# Antibody Fv variants against a transglutaminase-like protein

The target was a transglutaminase-like domain-containing protein from Enterobacterales.

Target sequence: MKNLINDVATEARALLNGILADCDTDDTTGTCLFASLLLARLAHSKGLLAVIRGGDGKADGGLFTIHGGYGHYWCEISINDELHIVDISADQFGFEGVIVKSINEAEGWPRYIPGNQDVVNAGVEELFNHGY

Starting Fv, numbered sequentially along each chain: VH: QVQLVQSGAEVKKPGASVKVSCKASGYTRGNGKMNWVRQAPGQGLEWMGEIKIGLGTAYYDEKFQGRVTMTRDTSISTAYMELSRLRSDDTAVYYCARYYFSGFQYHLYWGQGTTVTVSS VL: DIQMTQSPSFLSASVGDRVTITCRASQSINDTLAWYQQKPEKAPKRLIYKASKLLSGVPSRFSGSGSGTEFTLTISSLQPEDFATYYCQQTKSKPRTFGQGTKLEIK

In silico complex, binder last:
Amino acid sequence: MKNLINDVATEARALLNGILADCDTDDTTGTCLFASLLLARLAHSKGLLAVIRGGDGKADGGLFTIHGGYGHYWCEISINDELHIVDISADQFGFEGVIVKSINEAEGWPRYIPGNQDVVNAGVEELFNHGY
Amino acid sequence: QVQLVQSGAEVKKPGASVKVSCKASGYTRGNGKMNWVRQAPGQGLEWMGEIKIGLGTAYYDEKFQGRVTMTRDTSISTAYMELSRLRSDDTAVYYCARYYFSGFQYHLYWGQGTTVTVSS
Amino acid sequence: DIQMTQSPSFLSASVGDRVTITCRASQSINDTLAWYQQKPEKAPKRLIYKASKLLSGVPSRFSGSGSGTEFTLTISSLQPEDFATYYCQQTKSKPRTFGQGTKLEIK
């Protein structure tokens, strides 16, 4: 049962929406790293383990569709050792605003392939140092 | 730190085309929006359009439809604006500007500008 | 397209003065308005978004107000570094049009 993860993702998306309303934007374009950090922090506050993933949409992971790959960030969140892909900003690519996928679900779009974690972690570090 | 570096100044004749590049540094994996804004000498700012870096889709001000093309190459973190069938009133400084979300705000980073002079 | 009209086009003032620049939209843009400062031969710098919210690093002497069609930028006590050209921009819809600008000069 992933009701807690769905609840956390929905809450994080609502927080993101509130922040974006203040920022002269009509979509989540360009927010995926911040959105993933916000989601990860909220998940941690609920006692869930969350890891930020990302890729460049080319040779180093990313978000993939039938139309190609895109640079993107998302979270992997675990509960009871079950891993879930959680993405609150995929609507910039035409998908739902909140996606929760079990790691065991191999089918369907979008598809998430983790890239080099050192690059992802460097991006998170820079965002954290600017006072997110 | 996000930094945008634009290509150098151009001198063109009427009827030619110009392609201005804008290379981003810093965060390069996420989807973002690049705006293009120009400013004729002694005049105000004029929004030209935007491109979504991830999808590659662009929106152009109607004033430039048919003459402007905005593209990007994500492998080198570079956006491009090409303006064709140049006229003397296209003489301007052309700026790229990218939104970057950090610190609960959309920061707007600007390139240094590219001067395009169109003279016969 | 939404047209943005600034007034005055030109303003002369002294250090320490309080100045107000207005911006009018041709139709309601709610609060989706930004203010920019531009110094000669420099790229613009965004000061304010969503009519009244200051970006980090912008001095508190700058303030914005308004909604709907009428907006103001106020500088409560001018400093020497504030002499510049100021632009409003509506961000409700595309094209994201700018006002024509207000040049603020030292008296």
């Amino acid at each position: 049962m992933k009701n807690l993860i769905n609840d956390v993702a929905t809450e994080a998306r609502a927080l993101l929406n509130g922040i974006l309303a203040d920022c002269d934007t009509d979509d989540t374009t360009g927010t995926c790293l911040f959105a993933s950090l916000l989601l990860a922090r909220l998940a941690h506050s609920k006692g869930l383990l969350a890891v930020i993933r990302g890729g460049d949409g080319k040779a180093d992971g990313g978000l993939f569709t039938i139309h190609g790959g895109y640079g993107h960030y998302w979270c992997e969140i675990s509960i009871n050792d079950e891993l879930h892909i959680v993405d609150i900003s995929a609507d910039q690519f035409g998908f739902e605003g909140v996606i929760v996928k079990s790691i065991n679900e191999a089918e369907g779009w979008p598809r998430y392939i983790p890239g080099n974690q050192d690059v992802v972690n460097a991006g998170v570090e820079e965002l954290f140092n600017h006072g997110y | 730190q996000v930094q945008l570096v634009q290509s150098g100044a151009e001198v063109k004749k009427p009827g030619a085309s110009v392609k201005v590049s804008c290379k981003a540094s810093g965060y390069t994996r996420g989807n973002g929006k690049m705006n293009w804004v120009r400013q004729a000498p002694g005049q105000g700012l004029e929004w030209m359009g935007e491109i979504k870096i991830g999808l590659g889709t662009a929106y152009y001000d109607e004033k430039f439809q048919g003459r402007v093309t905005m593209t990007r190459d994500t492998s080198i973190s570079t956006a491009y604006m090409e303006l064709s069938r140049l006229r003397s009133d296209d003489t301007a400084v052309y700026y790229c500007a990218r939104y970057y979300f950090s610190g609960f705000q959309y920061h707007l980073y600007w390139g240094q500008g590219t001067t395009v002079t169109v003279s016969s | 397209d939404i047209q943005m009209t600034q007034s005055p086009s030109f303003l002369s003032a002294s250090v320490g003065d309080r100045v107000t620049i207005t911006c009018r939209a041709s139709q309601s843009i709610n609060d989706t308005l930004a203010w920019y400062q531009q110094k000669p031969e420099k790229a613009p710098k965004r000061l304010i978004y969503k009519a009244s919210k200051l970006l980090s690093g912008v001095p508190s002497r700058f303030s914005g107000s308004g909604s709907g069609t009428e907006f103001t930028l106020t500088i409560s006590s001018l400093q020497p570094e504030d002499f510049a050209t100021y632009y409003c921009q509506q961000t409700k819809s595309k094209p994201r049009t700018f006002g024509q600008g207000t040049k603020l000069e030292i008296k």

All structures and binding effects here were predicted by computation, and experiments might show otherwise.

## Heavy-chain Leu55Asn

With heavy-chain Leu55Asn in CDR-H2, the Fv was expected to be a weaker binder than the starting sequence, which remained the working design. Leucine had rested against target Tyr70 and Phe93. The variant could not be placed reliably, but a polar amide was probably a poor partner for these aromatic rings.

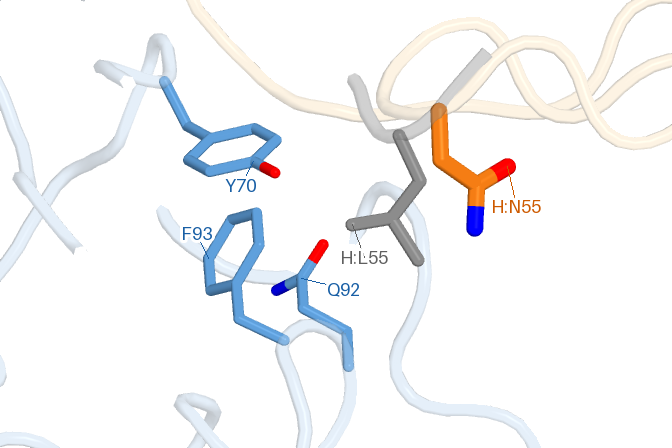
Heavy-chain Leu55Asn beside target Tyr70, Gln92 and Phe93, with the old side chain gray, the new one orange and target residues blue. The close-ups each come from a single predicted structure, whose polar contacts are dashed; the discussion ignores those that don't recur across predictions.

## Heavy-chain Arg29Phe and Asn31Val, light-chain Thr91Gly

Combining heavy-chain Arg29Phe and Asn31Val with light-chain Thr91Gly gave a design expected to bind more weakly. In CDR-H1, Arg29 had formed a salt bridge with target Asp60, and Asn31 a hydrogen bond to target Gln92. In CDR-L3, Thr91 had hydrogen-bonded to target Asp24. None of the new side chains could supply those bonds, though the resulting pose was uncertain and no single substitution could be blamed.

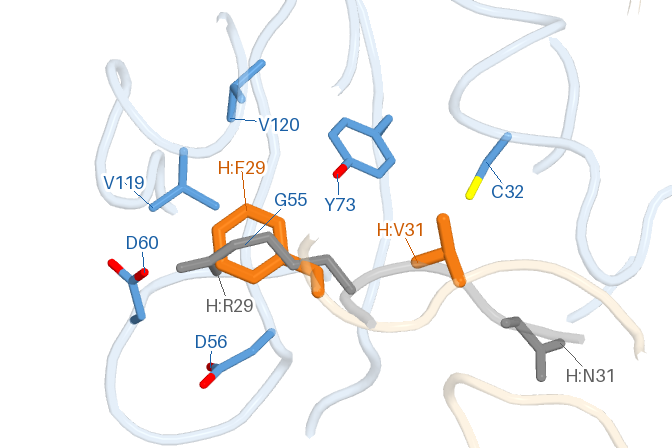
Heavy-chain Arg29Phe and Asn31Val near target Asp56, Asp60, Tyr73 and Val119.

## Heavy-chain Asn31Leu

Heavy-chain Asn31Leu alone was expected to yield a weaker binder. Asparagine had touched target Gln92 and Phe93, hydrogen-bonding to the former and, backbone to backbone, to target Gly30. No dependable structure emerged for leucine, whose lack of a polar group may have mattered.

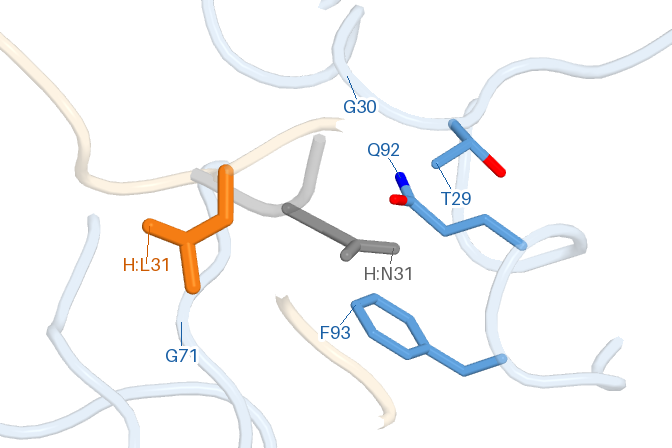
Heavy-chain Asn31Leu among target Gly30, Gly71, Gln92 and Phe93.

## Heavy-chain Leu55Phe

The heavy-chain Leu55Phe design was expected to be a weaker binder than the working design. Phenylalanine kept the hydrophobic character of the leucine that had met target Tyr70 and Phe93, suggesting that size or shape also counted. The modelled complex was too uncertain to confirm this.

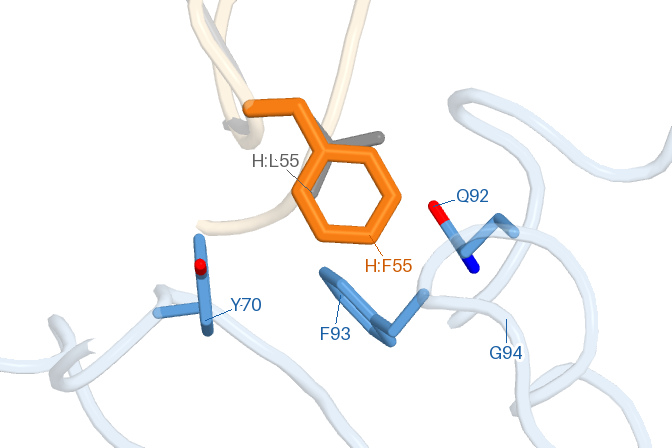
Heavy-chain Leu55Phe with target Tyr70, Gln92, Phe93 and Gly94.

## Light-chain Lys50Val

A weaker binder was expected from light-chain Lys50Val in CDR-L2. Lysine had lain against target Ala21 and Asp22, hydrogen-bonding to the alanine's backbone and pairing with the aspartate's charge. Valine's position was unresolved, but its short, neutral side chain could make neither bond, a likely cause of the loss.

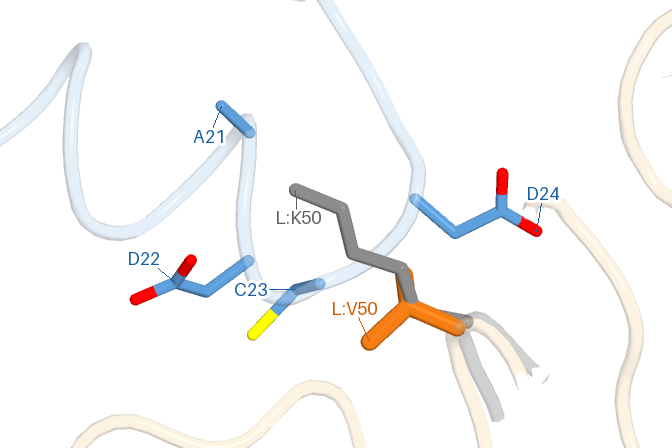
Light-chain Lys50Val alongside target Ala21, Asp22, Cys23 and Asp24.

## Heavy-chain Phe101Ala

Heavy-chain Phe101Ala in CDR-H3 was expected to weaken binding. The ring had covered a largely hydrophobic patch formed by target Ile19, Leu20, Cys23, Thr31 and Phe34. A methyl group presumably left much of that surface bare, although the variant gave no trustworthy pose.

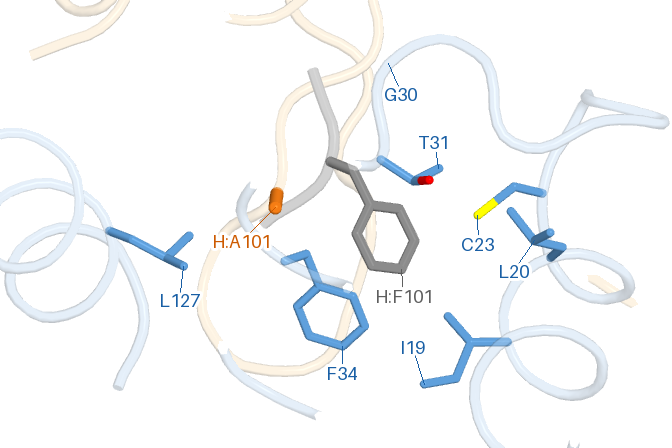
Heavy-chain Phe101Ala facing target Ile19, Leu20, Cys23, Thr31 and Phe34.

## Heavy-chain Gly30Leu, Leu55Ile and Phe104Trp

Together, heavy-chain Gly30Leu, Leu55Ile and Phe104Trp were expected to make a weaker binder. Gly30 had grazed target Cys32, Gly71 and Tyr73, Leu55 had met target Tyr70 and Phe93, and Phe104 had contacted target Ile19, Phe34 and Tyr132. Added bulk or altered branching could have spoiled the fit, but the effects were inseparable and the new arrangement unclear.

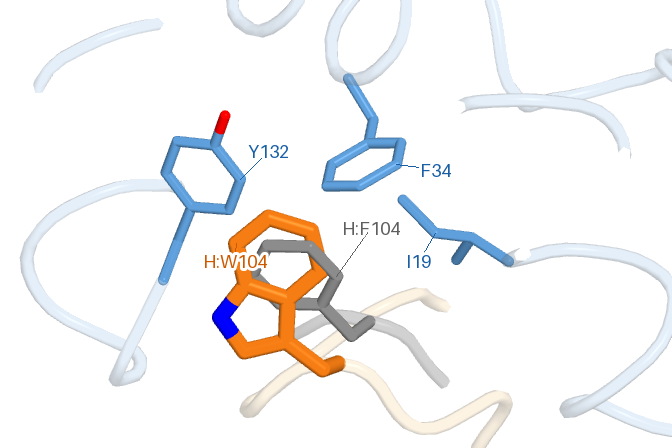
Heavy-chain Phe104Trp near target Ile19, Phe34 and Tyr132.

## Heavy-chain Ser102Leu

Heavy-chain Ser102Leu in CDR-H3 left expected binding about the same and was not kept. Serine had only brushed target Leu127 and His130, whereas leucine settled against His130. That extra contact apparently added little.

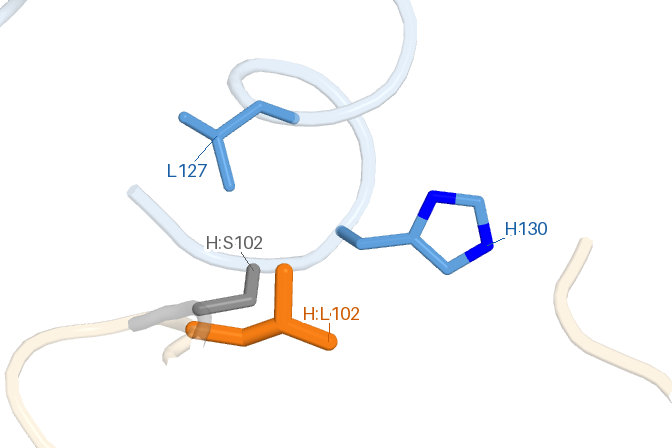
Heavy-chain Ser102Leu beside target Leu127 and His130.

## Heavy-chain Tyr27Glu

With heavy-chain Tyr27Glu in CDR-H1, the Fv was expected to be a far stronger binder, and it became the working design. Tyrosine had leaned on target Gly123, while glutamate lay against target Tyr73 and hydrogen-bonded to it. A carboxylate is a good acceptor for a tyrosine hydroxyl, which plausibly contributed to the gain.

Neighbouring contacts shifted too. Heavy-chain Asn31 traded its hydrogen bonds with target Gly30 and Gln92 for one to the backbone of target Gly71, and heavy-chain Arg29 lost its bond to the backbone of target Asp60.

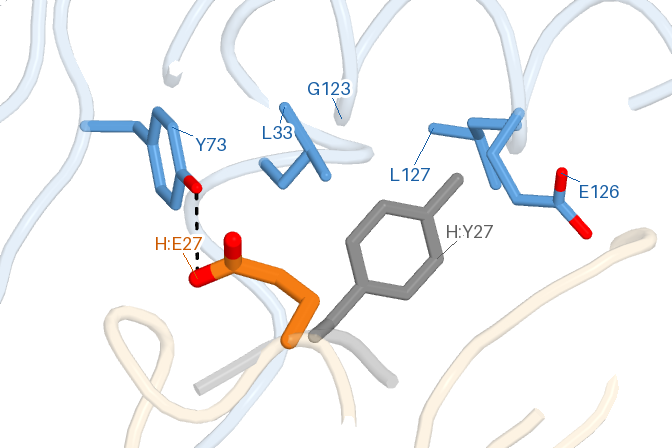
Heavy-chain Tyr27Glu among target Leu33, Tyr73, Gly123 and Glu126.

## Heavy-chain Lys33Ser

Heavy-chain Lys33Ser in CDR-H1 was expected to give a far weaker binder than the new working design. Lysine had formed salt bridges with target Asp26 and Asp27 and rested on target Thr29. The variant's placement was unreliable, but serine was probably too small to hold this loop through packing and had no charge to offer instead.

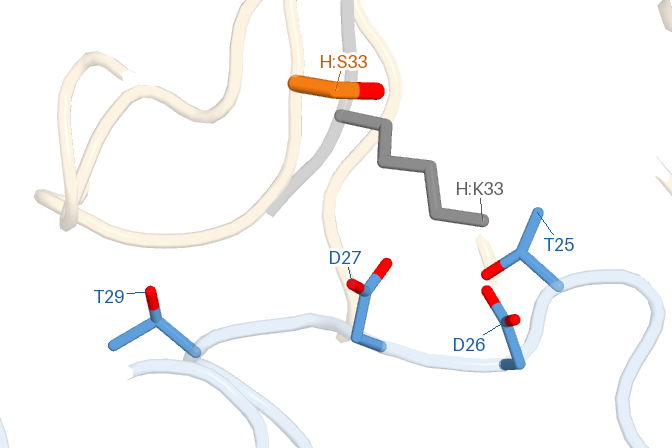
Heavy-chain Lys33Ser near target Thr25, Asp26, Asp27 and Thr29.

## Heavy-chain Arg29Phe

A much weaker binder was expected when heavy-chain Arg29Phe was made alone. Phenylalanine kept arginine's contacts with target Gly55, Asp56, Tyr73 and Val119 and its backbone bond to target His72, and also reached target Gly54 and Val120. However, the salt bridge to target Asp60 disappeared, and heavy-chain Glu27 lost its hold on target Tyr73, which now bonded to the Phe29 backbone. The added packing seemingly could not repay those polar losses.

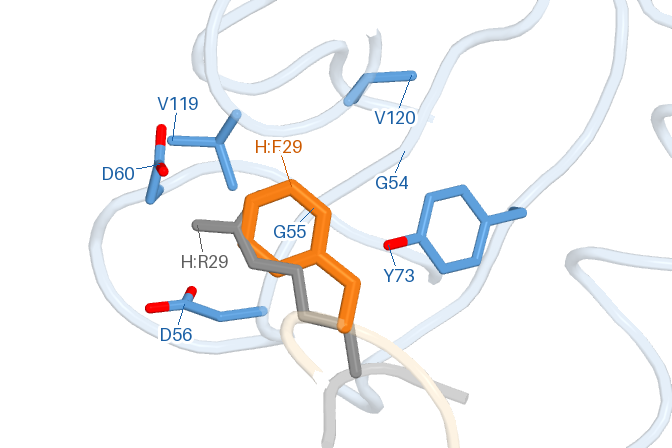
Heavy-chain Arg29Phe with target Gly55, Asp56, Asp60, Tyr73 and Val119.

## Heavy-chain Tyr106Leu

The design carrying heavy-chain Tyr106Leu in CDR-H3 was expected to be a much stronger binder, and the substitution was carried forward. Tyrosine had touched target Cys23 and Thr25 and hydrogen-bonded to the backbone of target Thr29; leucine kept only the Cys23 contact.

Heavy-chain Glu27 gained contact with target Leu33, but heavy-chain Lys52 lost its salt bridge to target Asp27, heavy-chain Phe101 left target Cys23, and light-chain Asp31 approached the like charge of target Asp24. These changes, mostly losses, did not explain the improvement.

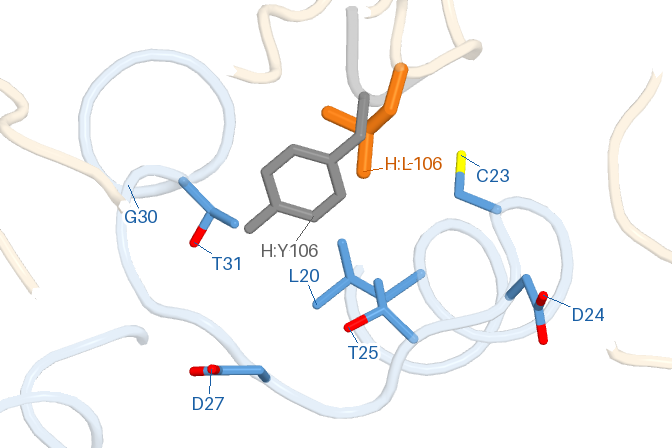
Heavy-chain Tyr106Leu beside target Cys23, Asp24, Thr25 and Thr31.

## Heavy-chain Arg29Lys, Gly32Thr and Leu55Asn

Expected binding fell sharply with heavy-chain Arg29Lys, Gly32Thr and Leu55Asn. Arg29 had paired with target Asp60, Gly32 had skimmed target Thr29 and Gly30, and Leu55 had met target Tyr70 and Phe93. The new contacts could not be established. Leu55Asn had been unfavorable alone and probably contributed, so whether lysine could replace arginine remained open.

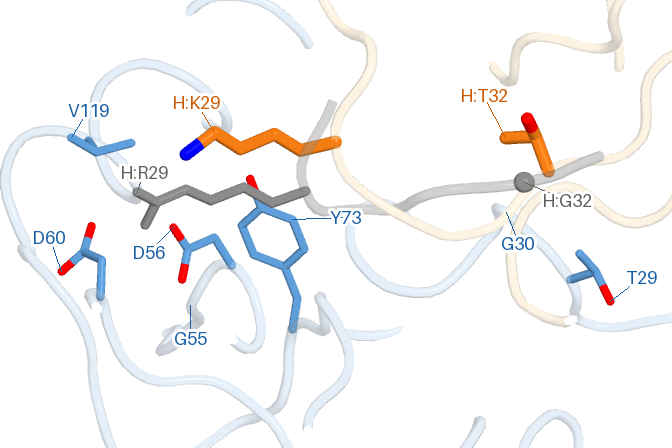
Heavy-chain Arg29Lys and Gly32Thr near target Thr29, Gly30, Asp56, Asp60 and Tyr73.

## Heavy-chain Phe104Tyr, light-chain Thr32Ser and Thr91Ser

Heavy-chain Phe104Tyr with light-chain Thr32Ser and Thr91Ser was expected to produce a stronger binder, and all three entered the working design. Tyr104 kept contact with target Phe34 and exchanged target Tyr132 for Ile19. In CDR-L1, Ser32 hydrogen-bonded to target Asp24, which threonine had merely touched, while Ser91 preserved the existing bond to that aspartate. Heavy-chain Ser75 lost contact with target Lys58. The added hydrogen bond may have helped, but no substitution was tested separately.

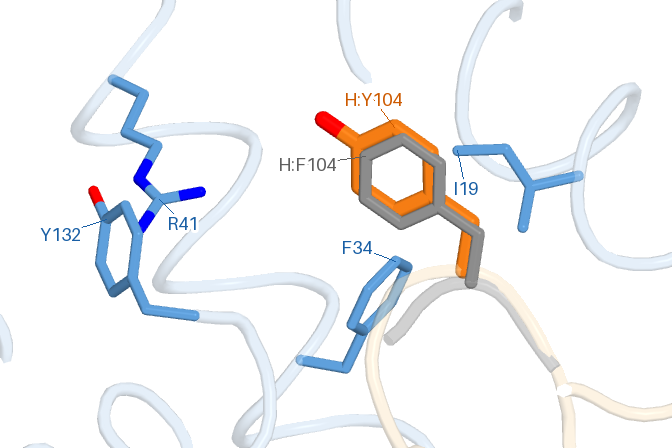
Heavy-chain Phe104Tyr with target Ile19, Phe34, Arg41 and Tyr132.

## Heavy-chain Gly103Tyr

Adding heavy-chain Gly103Tyr in CDR-H3 was expected to make the Fv a weaker binder. Glycine had made glancing contact with target Phe34, His130 and Gly131, and tyrosine pressed against Gly131. The contacts offered no clear cause, though the loop may have benefited from glycine's flexibility.

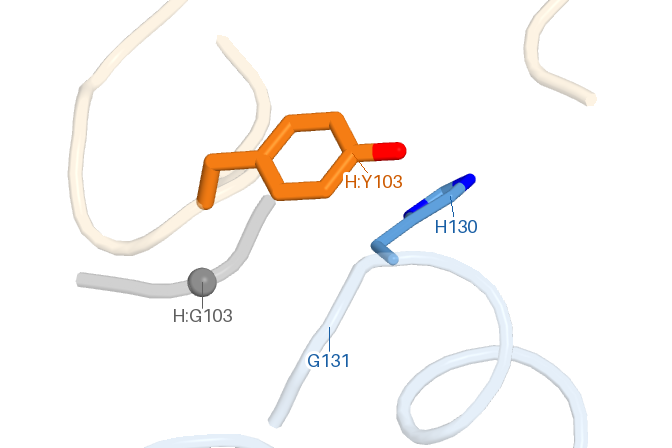
Heavy-chain Gly103Tyr next to target His130 and Gly131.

## Heavy-chain Gly30Ser, Lys33Ile and Tyr104Arg

The combination of heavy-chain Gly30Ser, Lys33Ile and Tyr104Arg was expected to bind about as well as the working design and was not adopted. Ser30 sat more firmly against target Tyr73, and Arg104 kept target Ile19 and Phe34 while adding Tyr132. Ile33 retained contact with target Thr29 but lost the salt bridge to target Asp27, which heavy-chain Lys52 took over. Heavy-chain Ser75 also regained target Lys58. The retained packing and replacement bridge might explain why losing Lys33 was tolerated here, although opposing effects could have cancelled.

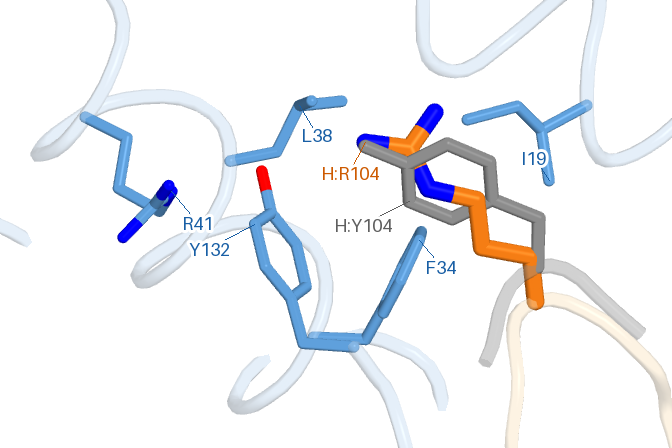
Heavy-chain Tyr104Arg among target Ile19, Phe34, Leu38, Arg41 and Tyr132.

## Heavy-chain Gly32Asp

Heavy-chain Gly32Asp in CDR-H1 was expected to result in a weaker binder. Like glycine, aspartate scarcely reached target Thr29 and Gly30, so the cost appeared indirect. Heavy-chain Asn31 recovered contacts with target Gly30, Gln92 and Phe93, but heavy-chain Glu27 left target Leu33, and heavy-chain Arg29 lost a salt bridge to target Asp56 and its packing against target Asp60.

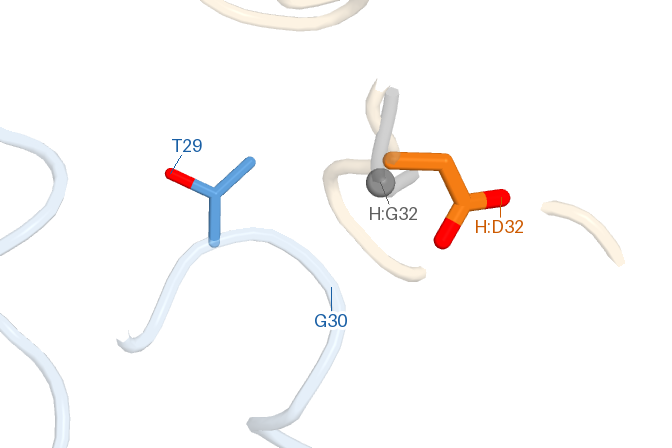
Heavy-chain Gly32Asp beside target Thr29 and Gly30.

## The final design

The best design overall carried heavy-chain Tyr27Glu, Phe104Tyr and Tyr106Leu with light-chain Thr32Ser and Thr91Ser. It was expected to be a far stronger binder than the starting Fv, and its interface was modelled with confidence.

Final sequence: VH: QVQLVQSGAEVKKPGASVKVSCKASGETRGNGKMNWVRQAPGQGLEWMGEIKIGLGTAYYDEKFQGRVTMTRDTSISTAYMELSRLRSDDTAVYYCARYYFSGYQLHLYWGQGTTVTVSS VL: DIQMTQSPSFLSASVGDRVTITCRASQSINDSLAWYQQKPEKAPKRLIYKASKLLSGVPSRFSGSGSGTEFTLTISSLQPEDFATYYCQQSKSKPRTFGQGTKLEIK

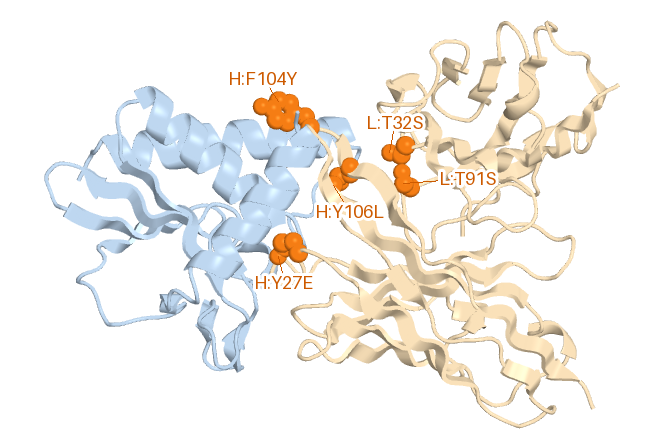
The final complex, with the target pale blue, the binder pale orange and side chains that differ from the start as orange spheres.

## What this target wants from a binder

The predictions favored charged and polar partners for the target's loops. On the heavy chain, these were Glu27 for target Tyr73, Arg29 for target Asp56 and Asp60, Asn31 for the backbone of target Gly71, and Lys33 for target Asp27 and Thr29. On the light chain, Lys50 and Lys53 lay against target Asp22, while Ser32 and Ser91 offered hydroxyls to target Asp24.

At the hydrophobic patches, the predictions favored heavy-chain Leu55 against target Tyr70 and Phe93, heavy-chain Phe101 over target Ile19, Leu20 and Phe34, and heavy-chain Leu106 rather than tyrosine beside target Cys23. Heavy-chain positions 102 and 104 appeared more permissive, although 104 was only varied in combinations.

The changes to avoid, by these predictions, were hydrophobic replacements at heavy-chain 29 and 31 or light-chain 50, very small side chains at heavy-chain 33 and 101, and asparagine or phenylalanine at heavy-chain 55. Glycine was preferred to aspartate at heavy-chain 32 and to tyrosine at heavy-chain 103. Extra contact alone was a poor guide to expected binding strength.